A lysine on a loop stands out in this site on a winged helix-turn-helix transcriptional regulator from Methanomassiliicoccus. The rest of the site is a glycine-rich helical face and neighbouring strands. The binder is a nanobody, numbered sequentially rather than by an antibody scheme. All structures and binding outcomes here come from computation, and none has been measured.

Target: MKDEEATNVLDIDHVFSILRYLECRSGEEVLASELRAVMPNYGRMMLIVGELEGKGLVEIRTETKPRKRYILSLTERGHVVARKLQALDDLIQSWQ

Starting nanobody: EVQLVESGGGLVQAGGSLRLSCVASGIEDGMFDMAWYRQPPGNERDWVATIRFAKISYADSVKGRFTVSRDNAKNTLYLQMNSLEPEDTATYYCWDDDNKIWGQGTLVTVSS

The predicted pose of the binder on its target:
């Protein structure tokens, strides 16, 4: 299982969808629970988000106000990657 | 129901090593925000280390000697303790900050 993990962050399941969601929400507060719209399996999704944090693309901030919550945002590098992925997707779509 | 069970404690000579395990049961989503604490005899619980997603932090007194790791496939958190000192003698507890639950603890005794 671990021996079969992708070594390239871009091969991680749903990585483009997650980064795009956060890019579209840039400047807004994004709760981790909202990413169920992107990927319904919360546990699996948060493992992926943790990997993106480890690669320096996502930041996870913990809020402990009335109750504990995780707030997600793109780092500067995360923004750059999200925009380049969108540009590549736009290119592919333009050939239809 | 989430439960945490620590193991791996015991008696060890100063300079020795131990690896503690914390096995979580009843977890569906994984162990994202976990910590190790320790309670020396007659004292309060002290923070030892935290692993939160990709970020790991340590108390100054254990930095460089202790290492936290996590195996999400086994729902297990580890604490590798090297270069143990008598001052490390304590009951070690695992804490799940998402579920707000403590383990029952495992005793580590470091003799001179």
């Amino acid at each position: 299982m671990k021996d079969e993990e992708a070594t390239n962050v871009l091969d991680i399941d749903h990585v483009f969808s997650i980064l795009r969601y956060l890019e579209c929400r840039s400047g807004e507060e994004v709760l981790a629970s909202e990413l169920r719209a992107v990927m319904p399996n919360y546990g699996r999704m948060m493992l992926i988000v943790g990997e993106l944090e480890g690669k320096g693309l996502v930041e996870i901030r913990t809020e402990t106000k009335p109750r504990k919550r995780y707030i997600l945002s793109l780092t500067e590098r995360g923004h750059v990657v999200a925009r380049k992925l969108q540009a590549l997707d736009d290119l592919i779509q333009s050939w239809q | 129901e989430v439960q945490l069970v620590e193991s791996g404690g015991g008696l060890v000579q100063a300079g020795g090593s131990l690896r503690l395990s914390c096995v979580a049961s009843g977890i569906e989503d994984g162990m994202f925000d976990m910590a190790w604490y320790r309670q020396p005899p007659g004292n309060e619980r002290d923070w030892v280390a935290t692993i939160r997603f990709a970020k790991i932090s340590y108390a100054d007194s254990v930095k460089g000697r202790f290492t936290v790791s996590r195996d999400n496939a086994k729902n297990t958190l580890y604490l590798q303790m090297n270069s143990l000192e008598p001052e490390d003698t304590a009951t070690y507890y695992c804490w799940d900050d998402d579920n707000k639950i403590w383990g029952q603890g495992t005793l580590v005794t470091v003799s001179s």

At the outset, the nanobody's Asp33, Asp97 and Asp98 form salt bridges with target Lys68, while its Phe32 and Phe53 cover nonpolar surface. Each mutant is built on, and compared with, the best design so far, called the working design. Substitutions are always in the nanobody.

Problem: What does D33N+F53Y+D98W do to the starting design?

Solution: Predicted binding is far weaker, and no reliable pose emerges. Two salt bridges to target Lys68 lose their acids, and the ring at binder position 53 gains a hydroxyl in largely nonpolar surroundings. Any of these could be responsible.

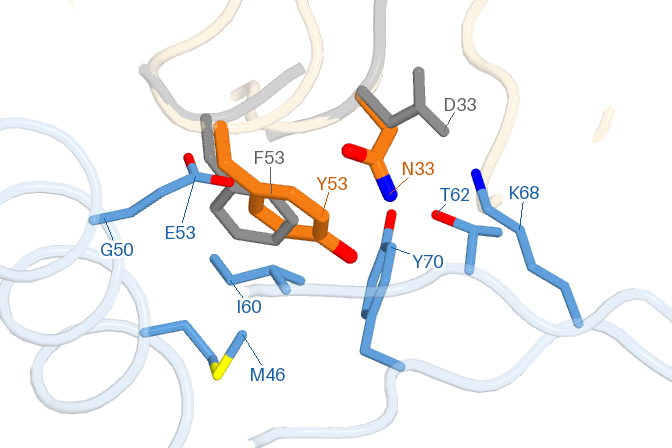
F53Y and D33N overlaid on the earlier pose near target Met46, Lys68 and Tyr70, with old side chains gray, new ones orange and target residues blue. Dashes in these pictures mark polar contacts in a single prediction; the text counts only contacts that most of the models share.

Problem: What follows from A54S in CDR2?

Solution: Predicted binding is improved. Serine keeps alanine's packing and backbone hydrogen bond with target Glu53 and adds a second hydrogen bond to it, probably because a hydroxyl fits with little extra bulk. This becomes the working design.

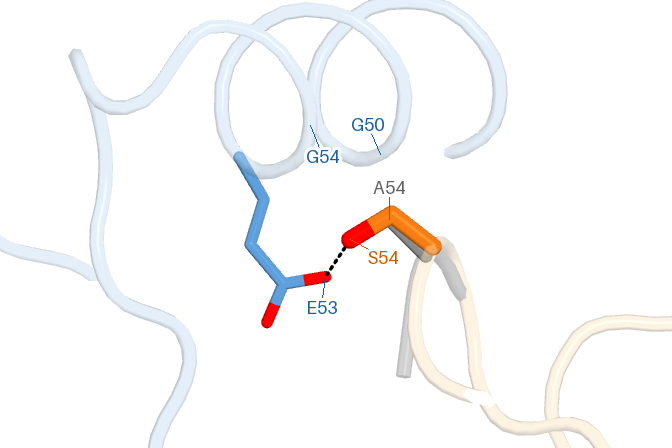
A54S beside target Gly50, Glu53 and Gly54.

Problem: How does I56K, also in CDR2, fare?

Solution: Predicted binding is essentially unchanged. Isoleucine has no steady contact, whereas lysine forms a salt bridge with target Asp3, and binder Asp29 gains a hydrogen bond to the target's Gly43 backbone. Neither brings a clear benefit, so Ile56 stays.

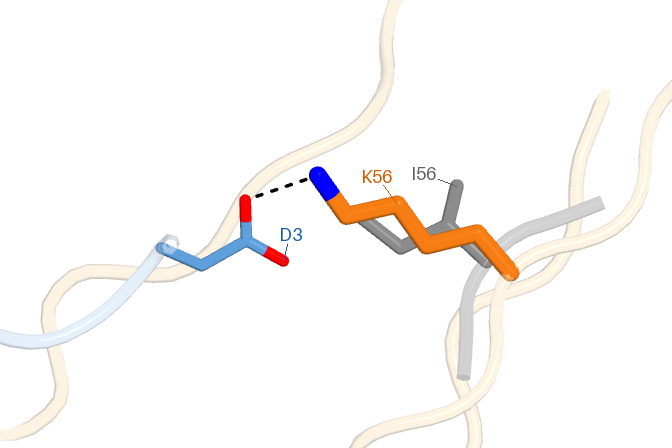
I56K with target Asp3.

Problem: What is the effect of N99R in CDR3?

Solution: Predicted binding is stronger, and Arg99 joins the working design. Neither side chain touches the target steadily. Binder Asp29 gains packing against target Gly43, but the contacts offer no direct explanation.

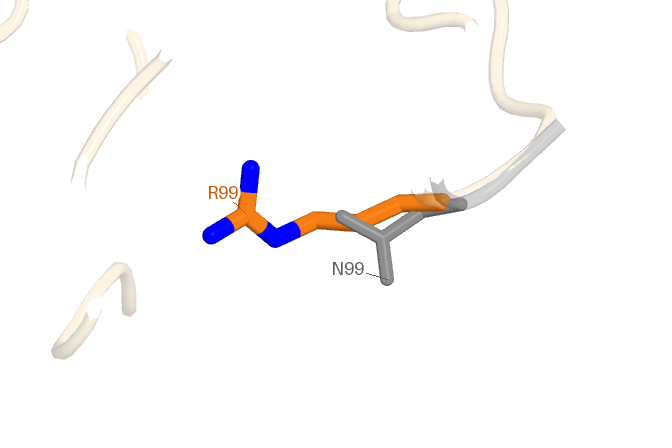
N99R, with no target residue near enough to draw.

Problem: What does I56K do with Arg99 present?

Solution: Predicted binding is again about the same, and Ile56 remains. This time lysine finds no steady partner, suggesting that its earlier salt bridge is incidental.

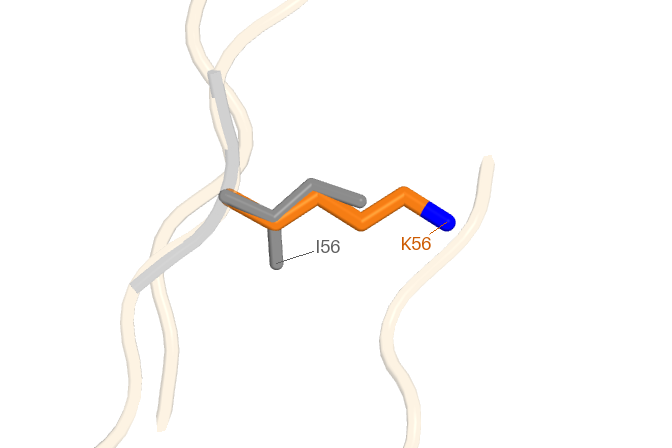
I56K, with no target residue close enough to show.

Problem: What happens with S54Q?

Solution: Predicted binding is reduced. Glutamine lies against target Gly50 and Gly54 and gives up both of serine's hydrogen bonds to target Glu53, although binder Lys55 gains a salt bridge there. The longer side chain seems to fit less well than alanine or serine, and Ser54 is kept.

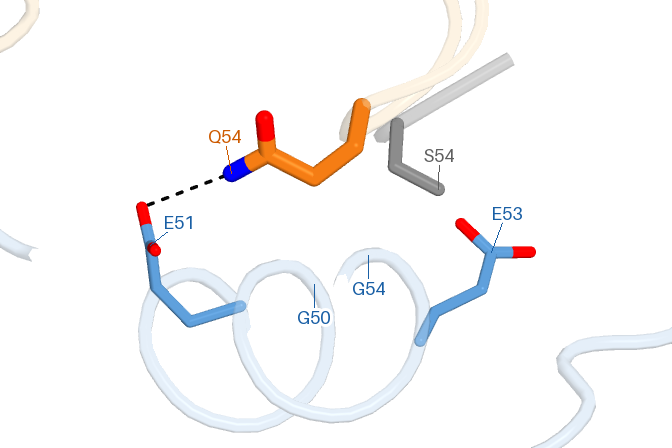
S54Q among target Gly50, Glu51, Glu53 and Gly54.

Problem: How does F53W in CDR2 compare?

Solution: Predicted binding is much weaker. Phenylalanine packs against target Met46, Gly50, Ile60 and Tyr70. Tryptophan loses the Gly50 contact, and binder Ser54 stops packing against target Glu53. The larger ring may keep the loop from settling onto the helix, so phenylalanine stays.

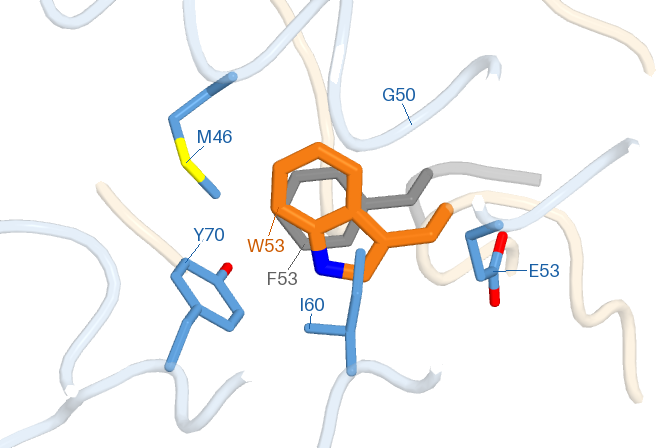
F53W with target Met46, Gly50, Ile60 and Tyr70.

Problem: What comes of F32D in CDR1?

Solution: Predicted binding is greatly reduced, and the mutant is dropped. Phenylalanine covers target Gly43, Met46 and Leu47, but aspartate turns to target Lys68 and Tyr70. The pose shifts, costing binder Asp33 its salt bridge and Ser54 its backbone hydrogen bond. New polar contacts apparently cannot replace the ring's packing.

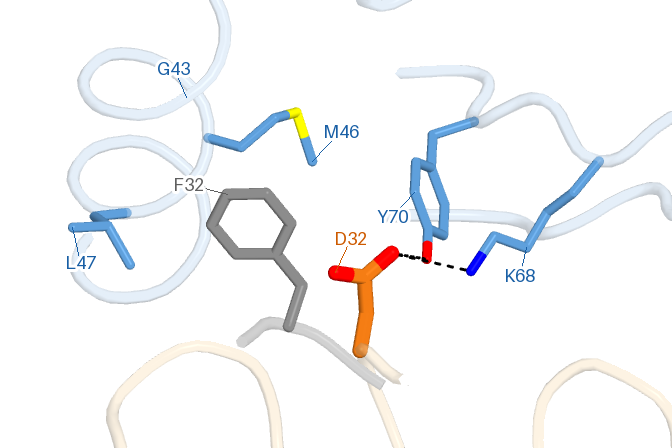
F32D with target Gly43, Met46, Leu47, Lys68 and Tyr70.

Problem: What does F32Y+R52I+D98N produce?

Solution: Predicted binding is far weaker, with no dependable pose. The mutant adds a hydroxyl to binder Phe32, removes Arg52's hydrogen bond to target Thr62, and neutralizes an acid paired with target Lys68. These effects cannot be separated, and none of the substitutions is kept.

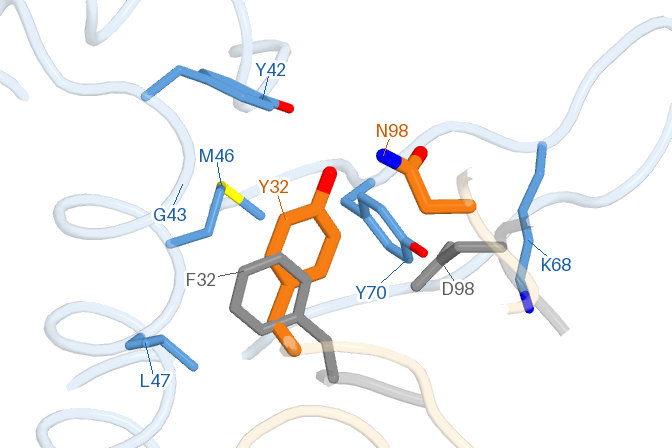
F32Y and D98N near target Met46, Lys68 and Tyr70.

Problem: How does D97H in CDR3 perform?

Solution: Predicted binding is sharply reduced, and the pose becomes uncertain. Aspartate forms a salt bridge with target Lys68, which a mostly neutral histidine cannot supply. The charge probably matters, and Asp97 stays.

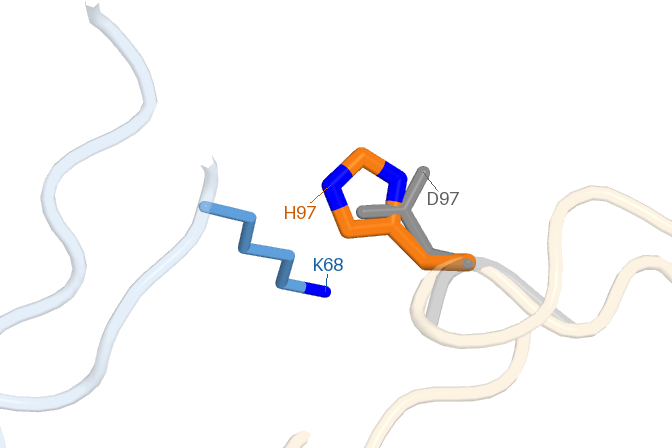
D97H overlaid on the earlier pose beside target Lys68.

Problem: What is the result of F53A?

Solution: Predicted binding is weaker, though the loss is smaller than with tryptophan. Of phenylalanine's four partners, alanine reaches only target Gly50. Binder Phe32 also trades target Gly43 and Leu47 for Tyr70. A methyl group seems too small to fill this space, so the mutant is set aside.

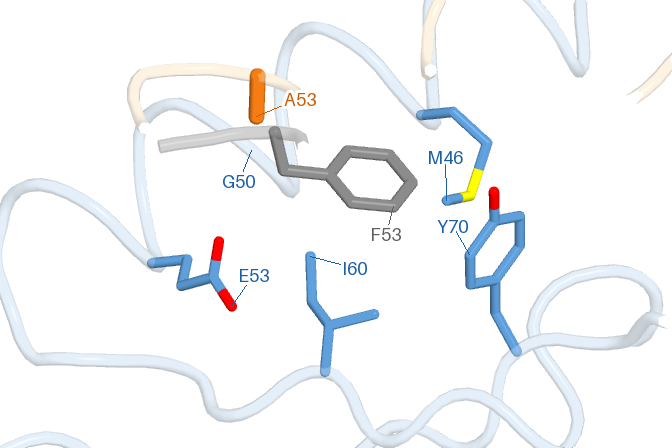
F53A with target Met46, Gly50, Ile60 and Tyr70.

Problem: What does D29E in CDR1 change?

Solution: Predicted binding is more or less unchanged. The longer acid exchanges packing on target Gly43 for a salt bridge with target Arg36, perhaps an even trade. Asp29 remains.

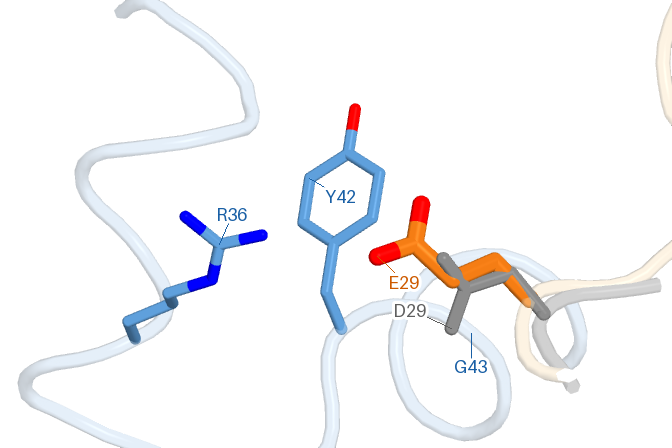
D29E near target Arg36, Tyr42 and Gly43.

Problem: How does M31L+D33E+I56T fare?

Solution: Predicted binding is improved, and all three enter the working design. Glu33 preserves the salt bridge to target Lys68, while binder positions 31 and 56 have no steady contacts before or after. Binder Phe32 gains packing against target Tyr42 and Tyr70, and Asp29 moves from target Gly43 to Tyr42. Better seating of CDR1 may explain the gain, but no single substitution can be credited.

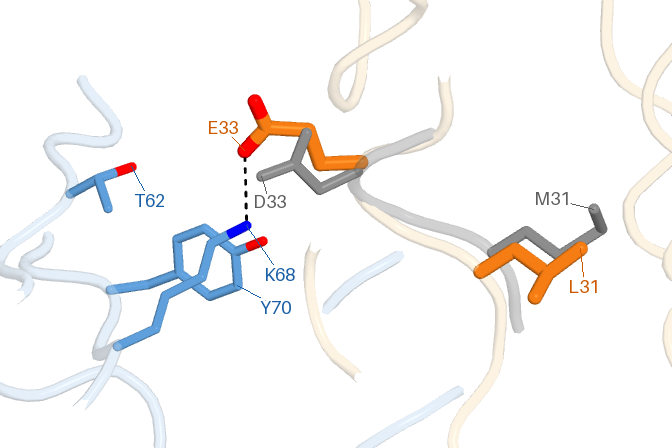
D33E and M31L with target Thr62, Lys68 and Tyr70.

Problem: What follows from D97W?

Solution: Predicted binding is much weaker. Tryptophan only grazes target Lys68, where aspartate makes a salt bridge. As with histidine, a ring appears to be a poor substitute for negative charge, and Asp97 is retained.

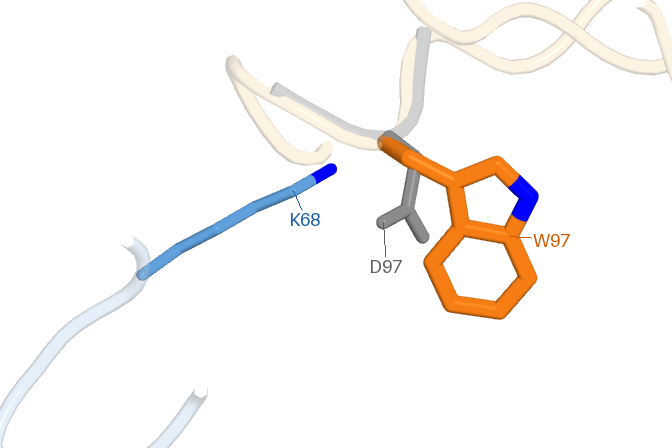
D97W beside target Lys68.

Problem: What is the effect of E33K+K55R+D97T?

Solution: Predicted binding is greatly reduced, and the mutant is discarded. Binder positions 33 and 97 both lose their salt bridges to target Lys68. In a shifted pose, Lys33 hydrogen-bonds to target Thr62, Arg55 pairs with target Glu53, and Arg52 loses its bonds to the target strand. Losing two acids is a plausible cause, though no substitution is isolated.

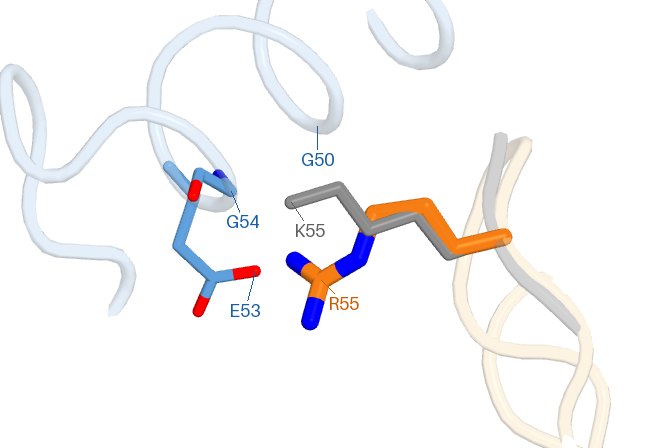
K55R near target Gly50, Glu53 and Gly54, with the old binder overlaid on the new pose.

Problem: What happens with F32I?

Solution: Predicted binding is far weaker. Isoleucine keeps target Met46 and Tyr70 but loses Tyr42 and Gly43, and binder Arg52 and Ser54 each lose a hydrogen bond to the target backbone. Hydrophobicity alone seems insufficient without a broad, flat ring. Phe32 stays.

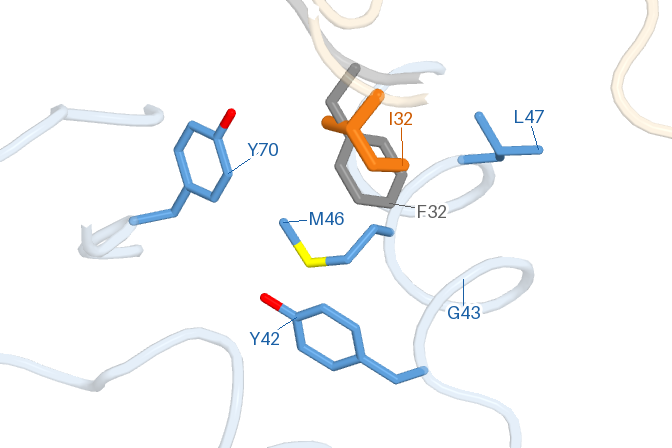
F32I with target Tyr42, Gly43, Met46, Leu47 and Tyr70.

Problem: How does F53E compare?

Solution: Predicted binding is strongly reduced, so Phe53 is kept. Glutamate abandons target Met46, Ile60 and Tyr70 and lies against target Leu47, Gly50 and Glu51. Lost nonpolar packing and repulsion from Glu51 probably both contribute.

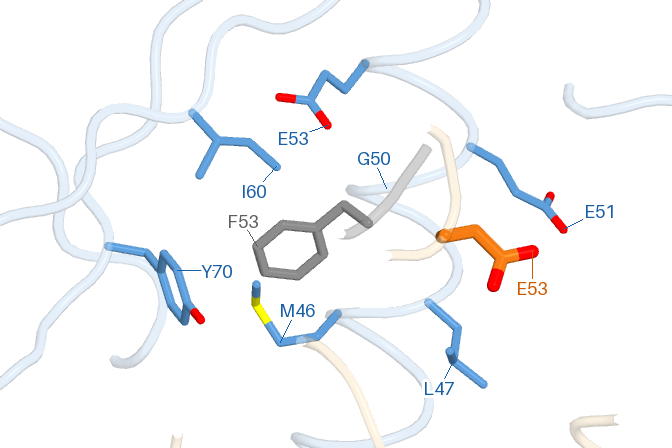
F53E with target Met46, Leu47, Gly50, Glu51, Ile60 and Tyr70.

The best design overall carries M31L+D33E+A54S+I56T+N99R. Its predicted binding is far stronger than that of the starting nanobody, and its modelled interface is moderately confident.

Final nanobody: EVQLVESGGGLVQAGGSLRLSCVASGIEDGLFEMAWYRQPPGNERDWVATIRFSKTSYADSVKGRFTVSRDNAKNTLYLQMNSLEPEDTATYYCWDDDRKIWGQGTLVTVSS

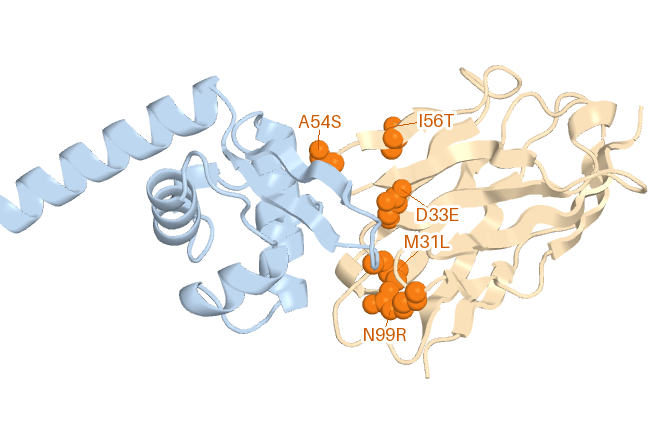
The final complex, with the target pale blue, the binder pale orange and side chains that differ from the start as orange spheres.

The predictions favor phenylalanine at binder positions 32 and 53, one covering target Tyr42, Gly43, Met46 and Tyr70, the other Met46, Gly50, Ile60 and Tyr70. They also favor acids around target Lys68. The evidence is clearest for binder Asp97, since positions 33 and 98 change only in combinations. At binder position 54, a small hydrogen-bonding serine suits target Glu53. Binder Arg52 links to target Glu53, Ile60 and Thr62 but is never tested alone, and Arg99 is favored for reasons that remain unclear.

The predictions argue against smaller or charged replacements for either phenylalanine, tryptophan at binder position 53, glutamine at 54, and rings in place of Asp97. Extra salt bridges from binder positions 29 and 56, at the rim of the site, bring no clear predicted gain.